Student: The target here is a nuclear transport factor 2 family protein from Micrococcales, possibly just one domain of it, and the binder is a nanobody of 126 residues. I number each chain sequentially from its first residue, so antibody numbering schemes don't apply.
The target's sequence: MTTTRTPEEVFAHHGQTLGGEDLEGIISDYADDAILIVQGKVYRGKDGARQVFIQLLSDVPQAQWELETVFADDVLYLGWKATGGGRKVENGVDTFIFADGMIRVQTVVYTVQPA
The starting nanobody: QVQLQESGGGLVQAGGSLTLSCAVSGLIDSVKDVGWFRQAPGKEREFVAAIWWDVRITYYTDSVKGRFTISRDNAKNTVFLQMNSLKPEDTAVYYCAAGLKLYFGGNSKPENYDYWGQGTQVTVSS

Here is the predicted structure of the unmutated complex.
Amino acid sequence: MTTTRTPEEVFAHHGQTLGGEDLEGIISDYADDAILIVQGKVYRGKDGARQVFIQLLSDVPQAQWELETVFADDVLYLGWKATGGGRKVENGVDTFIFADGMIRVQTVVYTVQPA
Amino acid sequence: QVQLQESGGGLVQAGGSLTLSCAVSGLIDSVKDVGWFRQAPGKEREFVAAIWWDVRITYYTDSVKGRFTISRDNAKNTVFLQMNSLKPEDTAVYYCAAGLKLYFGGNSKPENYDYWGQGTQVTVSS
């Protein structure tokens, strides 16, 4: 049994920390050389991830999340909806690429609407 | 179709423990999450705990945190609810339910689950 987290284990921790709005916990899953592409803009590393999740938690604070996941080896397709803070997202789509028990690449597209 | 069968209910004294089991069968590849709900007489069905089928995310309603543990047997497609430090307020019919999508944040709702078991009675005496 390997001690390196699987993609599923990393995503599980990501969901727990996101649901608890634990920003440092969220960031801890990102590789130092991670690439995040959010709404067509590039963010890099843990500092980039911090900027991304500060914005997301502000967009839909204390959200309830609905997820659809498809795992294939080190790749995750994530469809998601969120409702929080009088706002909602009905069209969230992410792709994750995992490496070495960390999130290495993530793309994100979503639109915020009034709830 | 997904079928769910609860077992393990019964009568227990306050402070005691019970383990509930939920056997999951049928099209189990489509199952994403399994949860436990309970319904006391005259009350609405309320969320107790859930576990994601493929990963080990668990979450609980506040009143059972630290007392109840949900788990899954990898080999037998069975979900367990270990209930410790039981209180008379835990008396209810306990239902397991399977969902085809994942939810988190806040308490899960019965509407989020697609398949339901028949229920098992838990009675906690003082």
Which surface of the target does the nanobody cover?

Tutor: It covers a patch with two sides. One is helical, with the target's E8, F11, A12 and G15. The other is a strand running through the target's W65, E66, L67 and E68. The patch is therefore part greasy, part acidic. Everything we discuss, poses and binding effects alike, comes from computation; nobody has measured any of it in a laboratory.

Student: How does the starting nanobody meet that patch?

Tutor: Two loops do the work. In CDR2, the binder's W52 lies against the target's F11 and L67, V55 against E8, and I57 against A12. In CDR3, K101 forms salt bridges with E66 and E68, and Y103 rests on E66. L102 and F104 pair backbone to backbone with the target's L67 and W65, while the F104 side chain covers G15, W65 and L67. That design is our first baseline.

Student: Candidate 1 is L102M/Y103P/F104W/N107R, all in CDR3. How does it do?

Tutor: Its predicted binding is weaker, so the baseline stays. In the baseline, L102 and F104 supply the backbone pairing and greasy contact, Y103 sits on E66, and N107 has no lasting contact with the target. The model doesn't settle on a pose for the candidate, so its new contacts are unknown. One inference is that proline, which has no backbone NH to offer, disturbs the strand-like pairing around it. With four swaps together, none can be singled out.

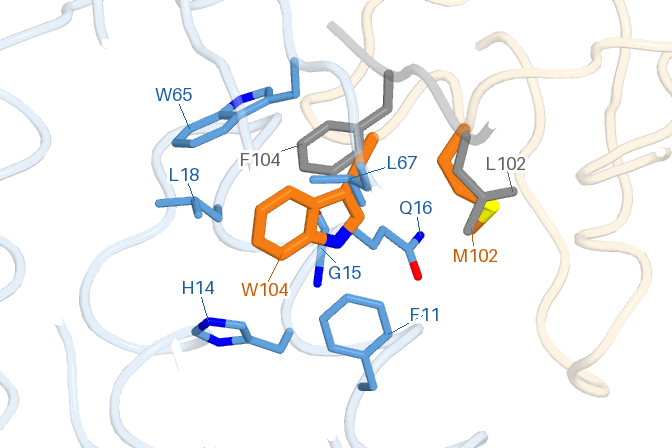
L102M and F104W beside the target's F11, G15, W65 and L67, with the old side chains in gray, the new ones in orange and the target's residues in blue. Dashes in these pictures mark polar contacts in a single prediction; some don't hold up in repeat predictions, and the text doesn't count them.

Student: Candidate 2 spreads its swaps over three loops: K32G in CDR1, I57L in CDR2, and L102R and G105V in CDR3. What happens?

Tutor: Weaker predicted binding again, and the baseline is kept. Before the swaps, K32 only grazes T69 and G105 only grazes A63 and Q64. I57 touches A12, and L102 covers L67 while pairing with its backbone. No reliable pose emerges afterwards. A charged arginine replacing leucine against the target's greasy L67 is a plausible cost, but that is an inference, and the other three swaps could share the blame.

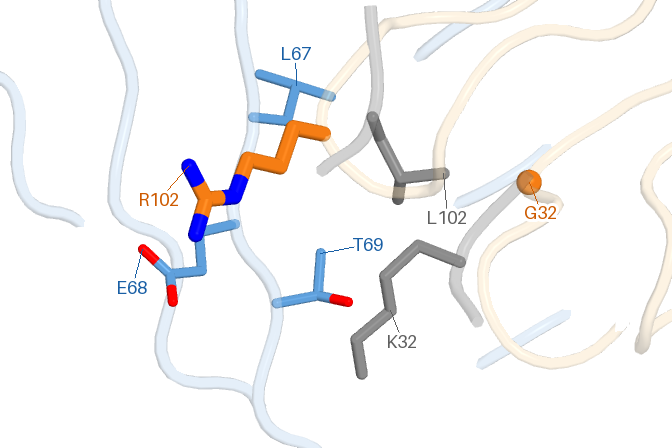
L102R and K32G, shown near the target's L67, E68 and T69.

Student: Candidate 3 is a single swap in CDR2, W52R. Does the baseline change?

Tutor: No, because predicted binding is weaker. This time one residue carries the whole effect. W52 lies across the target's F11 and L67, two greasy side chains. The pose with arginine is uncertain, but the likely reason is simple: a charged chain is a poor substitute for a broad aromatic one on a greasy surface.

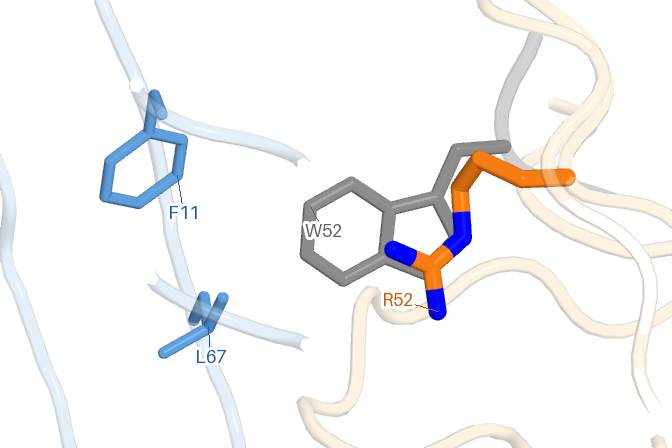
W52R, with the target's F11 and L67.

Student: Candidate 4 takes one swap from candidate 1 and tests it alone: F104W, in CDR3.

Tutor: Predicted binding is essentially unchanged, and the baseline stays as it is. F104 covers the target's G15, W65 and L67 and pairs with the backbone of W65. The model gives no dependable pose for W104, so we can't say which of those contacts survive. Trading one large aromatic for another may simply alter little. It also suggests that candidate 1 lost ground through its other swaps, or through the combination.

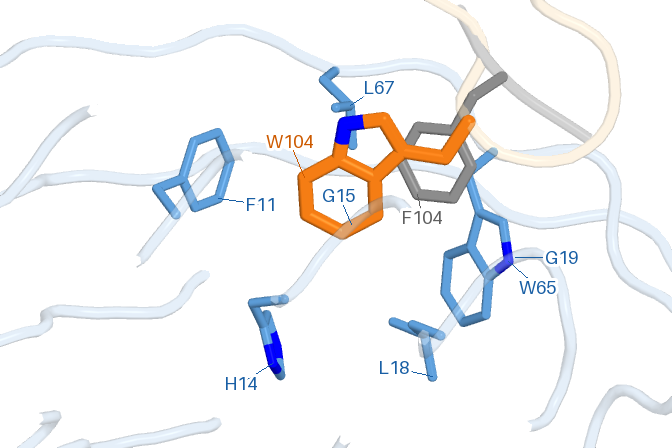
F104W among the target's F11, G15, W65 and L67.

Student: Candidate 5 is G105N, the CDR3 neighbor of that position.

Tutor: Predicted binding is stronger, so N105 joins the baseline. Glycine has no side chain and makes only marginal contact with the target's A63 and Q64. Asparagine reaches G19, on the helical side. The inference is that a modest polar side chain fills space that glycine leaves empty. There is a trade, since V55 loses its contact with E8 in this pose.

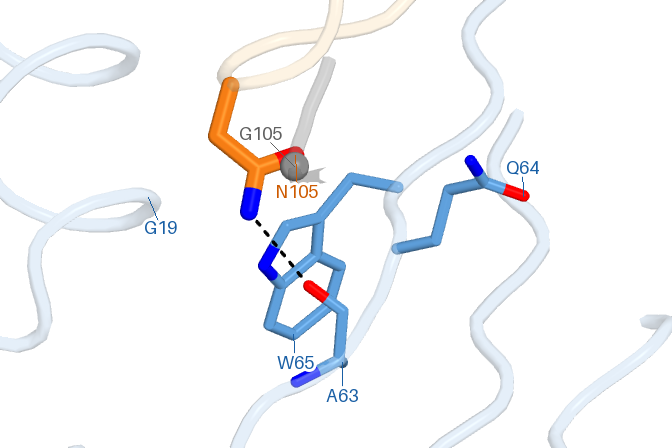
G105N, with the target's G19, A63, Q64 and W65.

Student: Candidate 6 combines K32R in CDR1, I57L in CDR2, and F104V and S108D in CDR3.

Tutor: Stronger predicted binding, and all four swaps enter the baseline. The nanobody shifts on the target. F104 had been covering F11, G15, L18, W65 and L67; V104 keeps only G15 and W65, plus the backbone pairing with W65. Residue 57 moves from E8 to A12, W52 gains A12, and V55 regains E8. Positions 32 and 108 have no lasting contact before or after. Perhaps the smaller valine lets CDR2 sit better against the helix, but this candidate alone can't assign the credit.

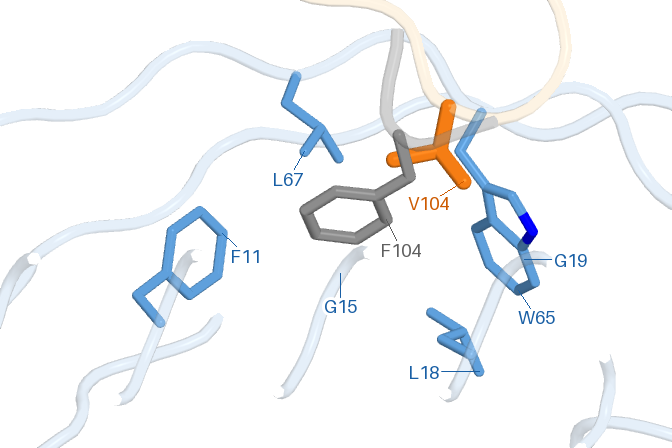
F104V, with the target's F11, G15, L18, W65 and L67.

Student: Candidate 7 is R32Y/K101N, one swap in CDR1 and one in CDR3.

Tutor: Predicted binding is much weaker, and neither swap is kept. K101 touches the target's E66 and holds a salt bridge with E68. N101 still touches E66, but the salt bridge is gone, as expected for a side chain without charge. Y32 gains only slight contact with E68 and T69. Losing the charge pair is the likely main cost, though the two swaps weren't separated.

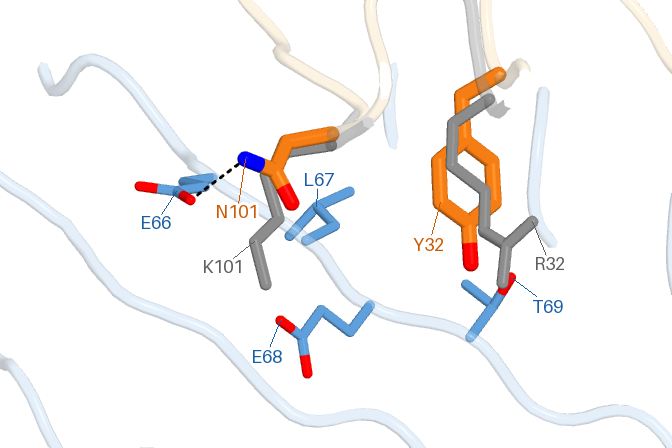
K101N and R32Y beside the target's E66, E68 and T69.

Student: Candidate 8 is V55L/Y103N, so CDR2 and CDR3 again.

Tutor: Much weaker predicted binding; the baseline holds. V55 sits against the target's E8 and A12, and Y103 against Q64 and E66. The model can't place the double variant with confidence. Leucine may be too large for the spot valine occupies, and asparagine gives up the tyrosine's ring, but which matters more is open.

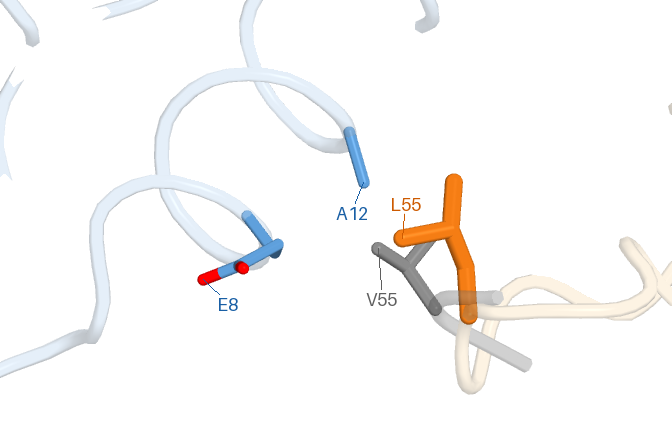
V55L laid onto the earlier design's pose, with the target's E8 and A12.

Student: Candidate 9 is V104F, which puts back the phenylalanine we started with.

Tutor: Predicted binding is much weaker, so V104 stays. Oddly, F104 touches more of the target: F11, G15, L18, W65 and L67, against only G15 and W65 for valine. The backbone pairing with W65 is intact. V55 now reaches F71 and L57 reaches E8, but W52 loses A12. So more contact doesn't mean better binding here. The bulky ring probably disturbs how CDR2 sits. This lone swap also supports F104V as a real part of candidate 6's gain.

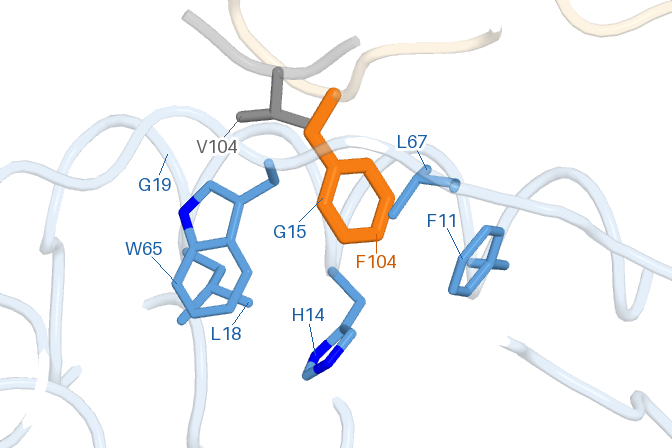
V104F, with the target's F11, G15, L18, W65 and L67.

Student: Candidate 10 also reverses an earlier swap: R32K, in CDR1.

Tutor: Predicted binding holds level, and R32 remains in the baseline. Arginine has no lasting contact with the target, and lysine only brushes T69. Both are long and positively charged, so a similar result is unsurprising. It also suggests that K32R contributed little to candidate 6.

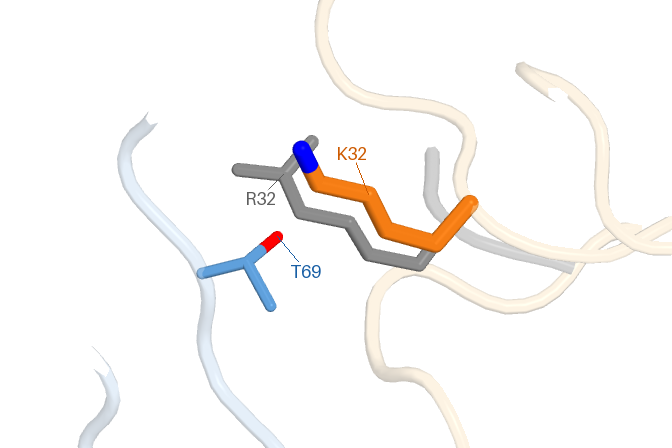
R32K, near the target's T69.

Student: Candidate 11 is V55A/K101N/L102G/G106A, one swap in CDR2 and three in CDR3.

Tutor: Much weaker predicted binding, and none of it is carried forward. The baseline has V55 on E8 and A12, K101 on E66 with its salt bridge to E68, L102 paired with the backbone of L67, and G106 just reaching Q64. The variant has no trustworthy pose. It trims two greasy side chains and removes a charge, so a loss makes sense, but its share per swap is unknown.

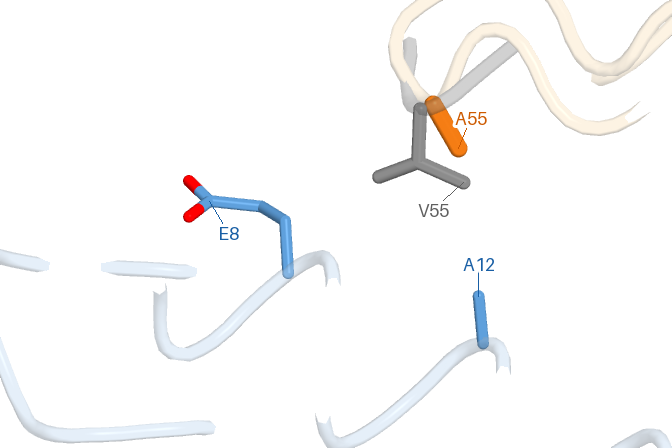
V55A laid onto the earlier design's pose, with the target's E8 and A12.

Student: Candidate 12 is R56G, in CDR2, between two residues that touch the helix.

Tutor: Predicted binding is stronger, and G56 is adopted. The contacts don't explain why. Neither arginine nor glycine holds on to the target, and the one recorded change is a loss, with Y103 letting go of Q64. An effect on the loop itself is possible, but nothing here shows it.

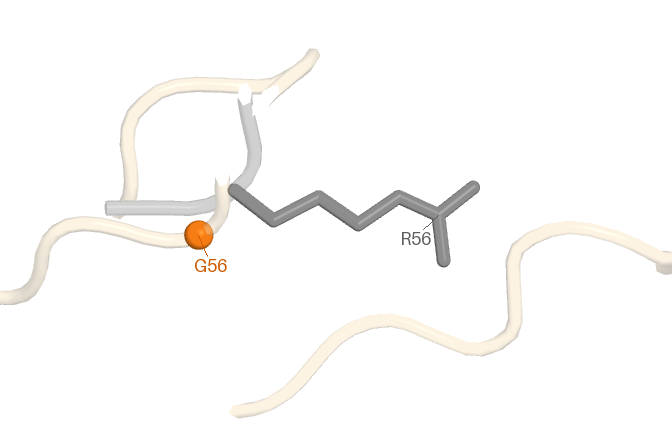
R56G, with no target residue close enough to be drawn.

Student: Candidate 13 is D33A/G106S, in CDR1 and CDR3.

Tutor: Stronger predicted binding, so both swaps join the baseline. S106 now rests against the target's Q64, where glycine had no lasting contact. Residue 33 doesn't touch the target in either form. V104 loses G15 but keeps W65. A small polar side chain beside a polar glutamine is a reasonable source of the gain, yet D33A came along too and can't be ruled out.

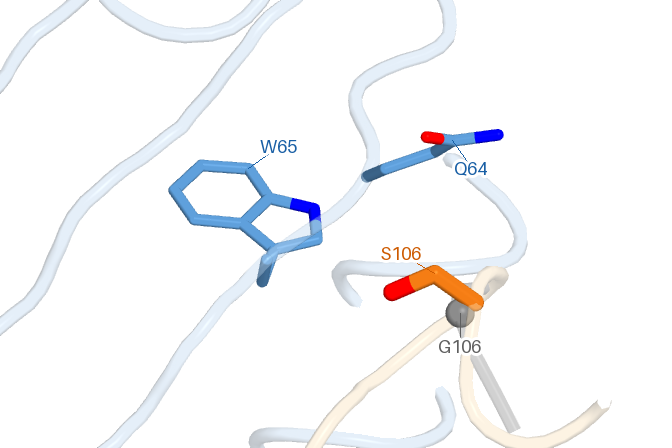
G106S, with the target's Q64 and W65.

Student: Candidate 14 is V55I, a very conservative swap in CDR2.

Tutor: Even so, predicted binding is much weaker, and V55 stays. Valine touches the target's E8, E9 and A12. Isoleucine keeps E8 and A12, swaps E9 for F71, and W52 loses A12. Isoleucine is only slightly larger, so the inference is that this spot has little room to spare.

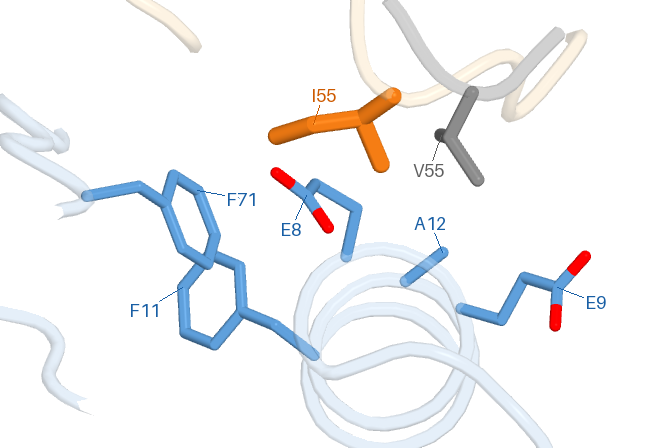
V55I, with the target's E8, E9, A12 and F71.

Student: Candidate 15 is S106R, in CDR3.

Tutor: Much weaker predicted binding; the serine is kept. S106 sits against Q64, and the model gives no firm placement for the arginine. A long, charged side chain is probably too much for a position where a small one already fits.

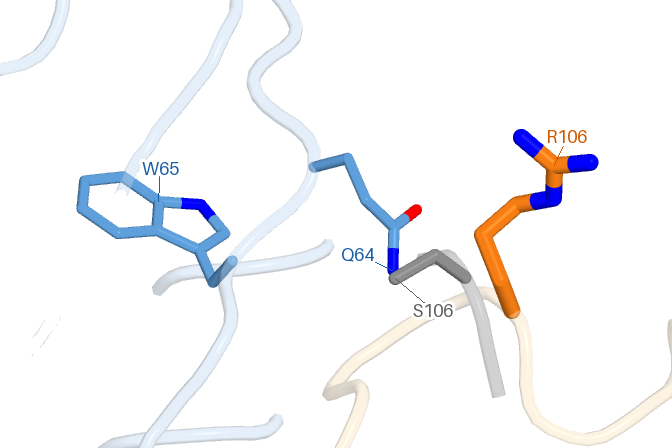
S106R, with the target's Q64 and W65.

Student: Candidate 16 is L57Q/K101H, across CDR2 and CDR3.

Tutor: Predicted binding is much weaker, so the baseline is unchanged. L57 lies on A12 and Q16, while Q57 only grazes them. K101 touches E66 and E68 and has salt bridges with both; H101 touches E66 alone, with no salt bridge. Histidine is a weaker base than lysine, so losing those bridges is a likely cost. The polar glutamine may add to it, and the pair wasn't split.

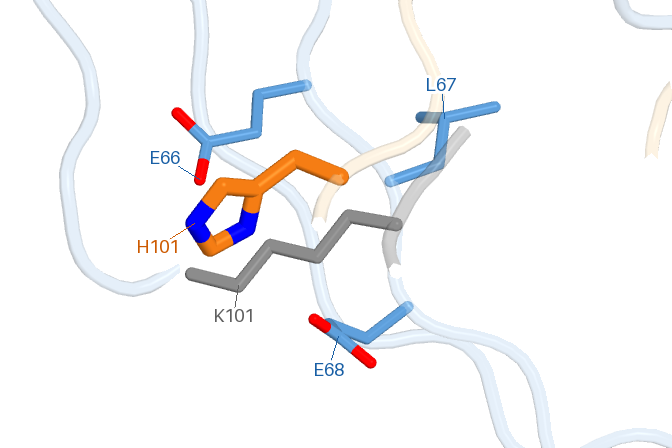
K101H, with the target's E66, L67 and E68.

Student: Candidate 17 is S106N, which stays polar and uncharged.

Tutor: Predicted binding is much weaker here too, and S106 remains. Its contact with Q64 is all we can compare, as N106 has no clear pose. Since asparagine is polar like serine, polarity alone isn't enough. Size is the better guess, and it fits the arginine result as well.

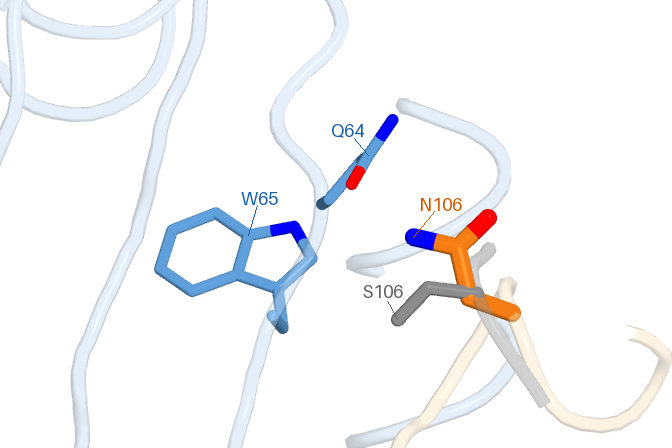
S106N, with the target's Q64 and W65.

Student: Candidate 18 is V55R. The target's E8 and E9 are both acidic, so could a positive charge help there?

Tutor: Not according to the model: predicted binding is much weaker, and V55 stays. Valine touches E8, E9 and A12, and arginine finds no settled pose. Its length probably outweighs any attraction between charges, in keeping with the loss from the far milder V55I.

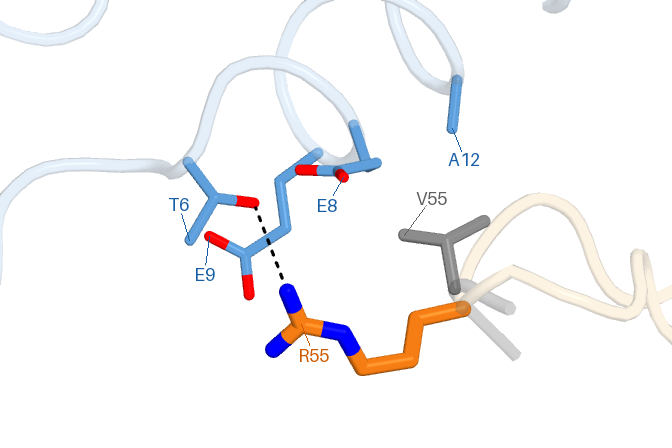
V55R, with the target's E8, E9 and A12.

Student: Which design comes out on top overall?

Tutor: The baseline set by candidate 13, whose predicted binding is much stronger than the starting design's. It carries K32R, D33A, R56G, I57L, F104V, G105N, G106S and S108D.
Its sequence: QVQLQESGGGLVQAGGSLTLSCAVSGLIDSVRAVGWFRQAPGKEREFVAAIWWDVGLTYYTDSVKGRFTISRDNAKNTVFLQMNSLKPEDTAVYYCAAGLKLYVNSNDKPENYDYWGQGTQVTVSS

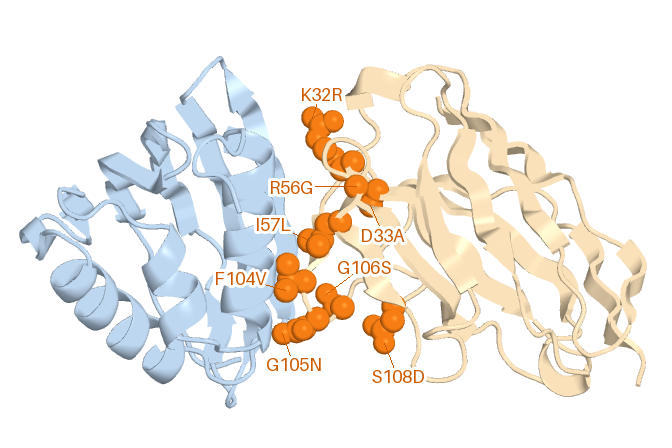
The whole final complex, with the target in pale blue, the binder in pale orange and the side chains that differ from the start as orange spheres.

Student: So what does this target want from a binder?

Tutor: On the helical side, the predictions favor compact, greasy side chains from CDR2. V55 sits on E8, E9 and A12, and both isoleucine and arginine fail there as single swaps. L57 covers A12 and Q16; glutamine did badly, though only alongside K101H. W52 is best left aromatic, since arginine alone weakened predicted binding.

Student: And along the strand?

Tutor: A positive charge at 101 suits E66 and E68. Every candidate without that lysine did much worse, but always with other swaps, so the lesson is strong rather than proven. L102 pairs with the backbone of L67 and covers its side chain; methionine, arginine and glycine all appeared in losing groups. The same caution applies to Y103 on E66, where proline and asparagine were tried. At 104, valine is favored over phenylalanine in the improved design, while keeping the backbone pairing with W65.

Student: What about the stretch between the two sides?

Tutor: Small polar side chains do well there. N105 touches G19 and Q64, and its side chain hydrogen-bonds to the backbone of G19 and A63. S106 fits against Q64, where arginine and asparagine each cost a lot. K109, never varied, hydrogen-bonds to Q64. Away from the contacts, glycine at 56 is favored for reasons we can't see, lysine and arginine are interchangeable at 32, and the separate effects of D33A and S108D are unknown. Above all, avoid extra bulk at 55, 104 and 106, avoid giving up the charge at 101, and don't assume that more contact means stronger predicted binding.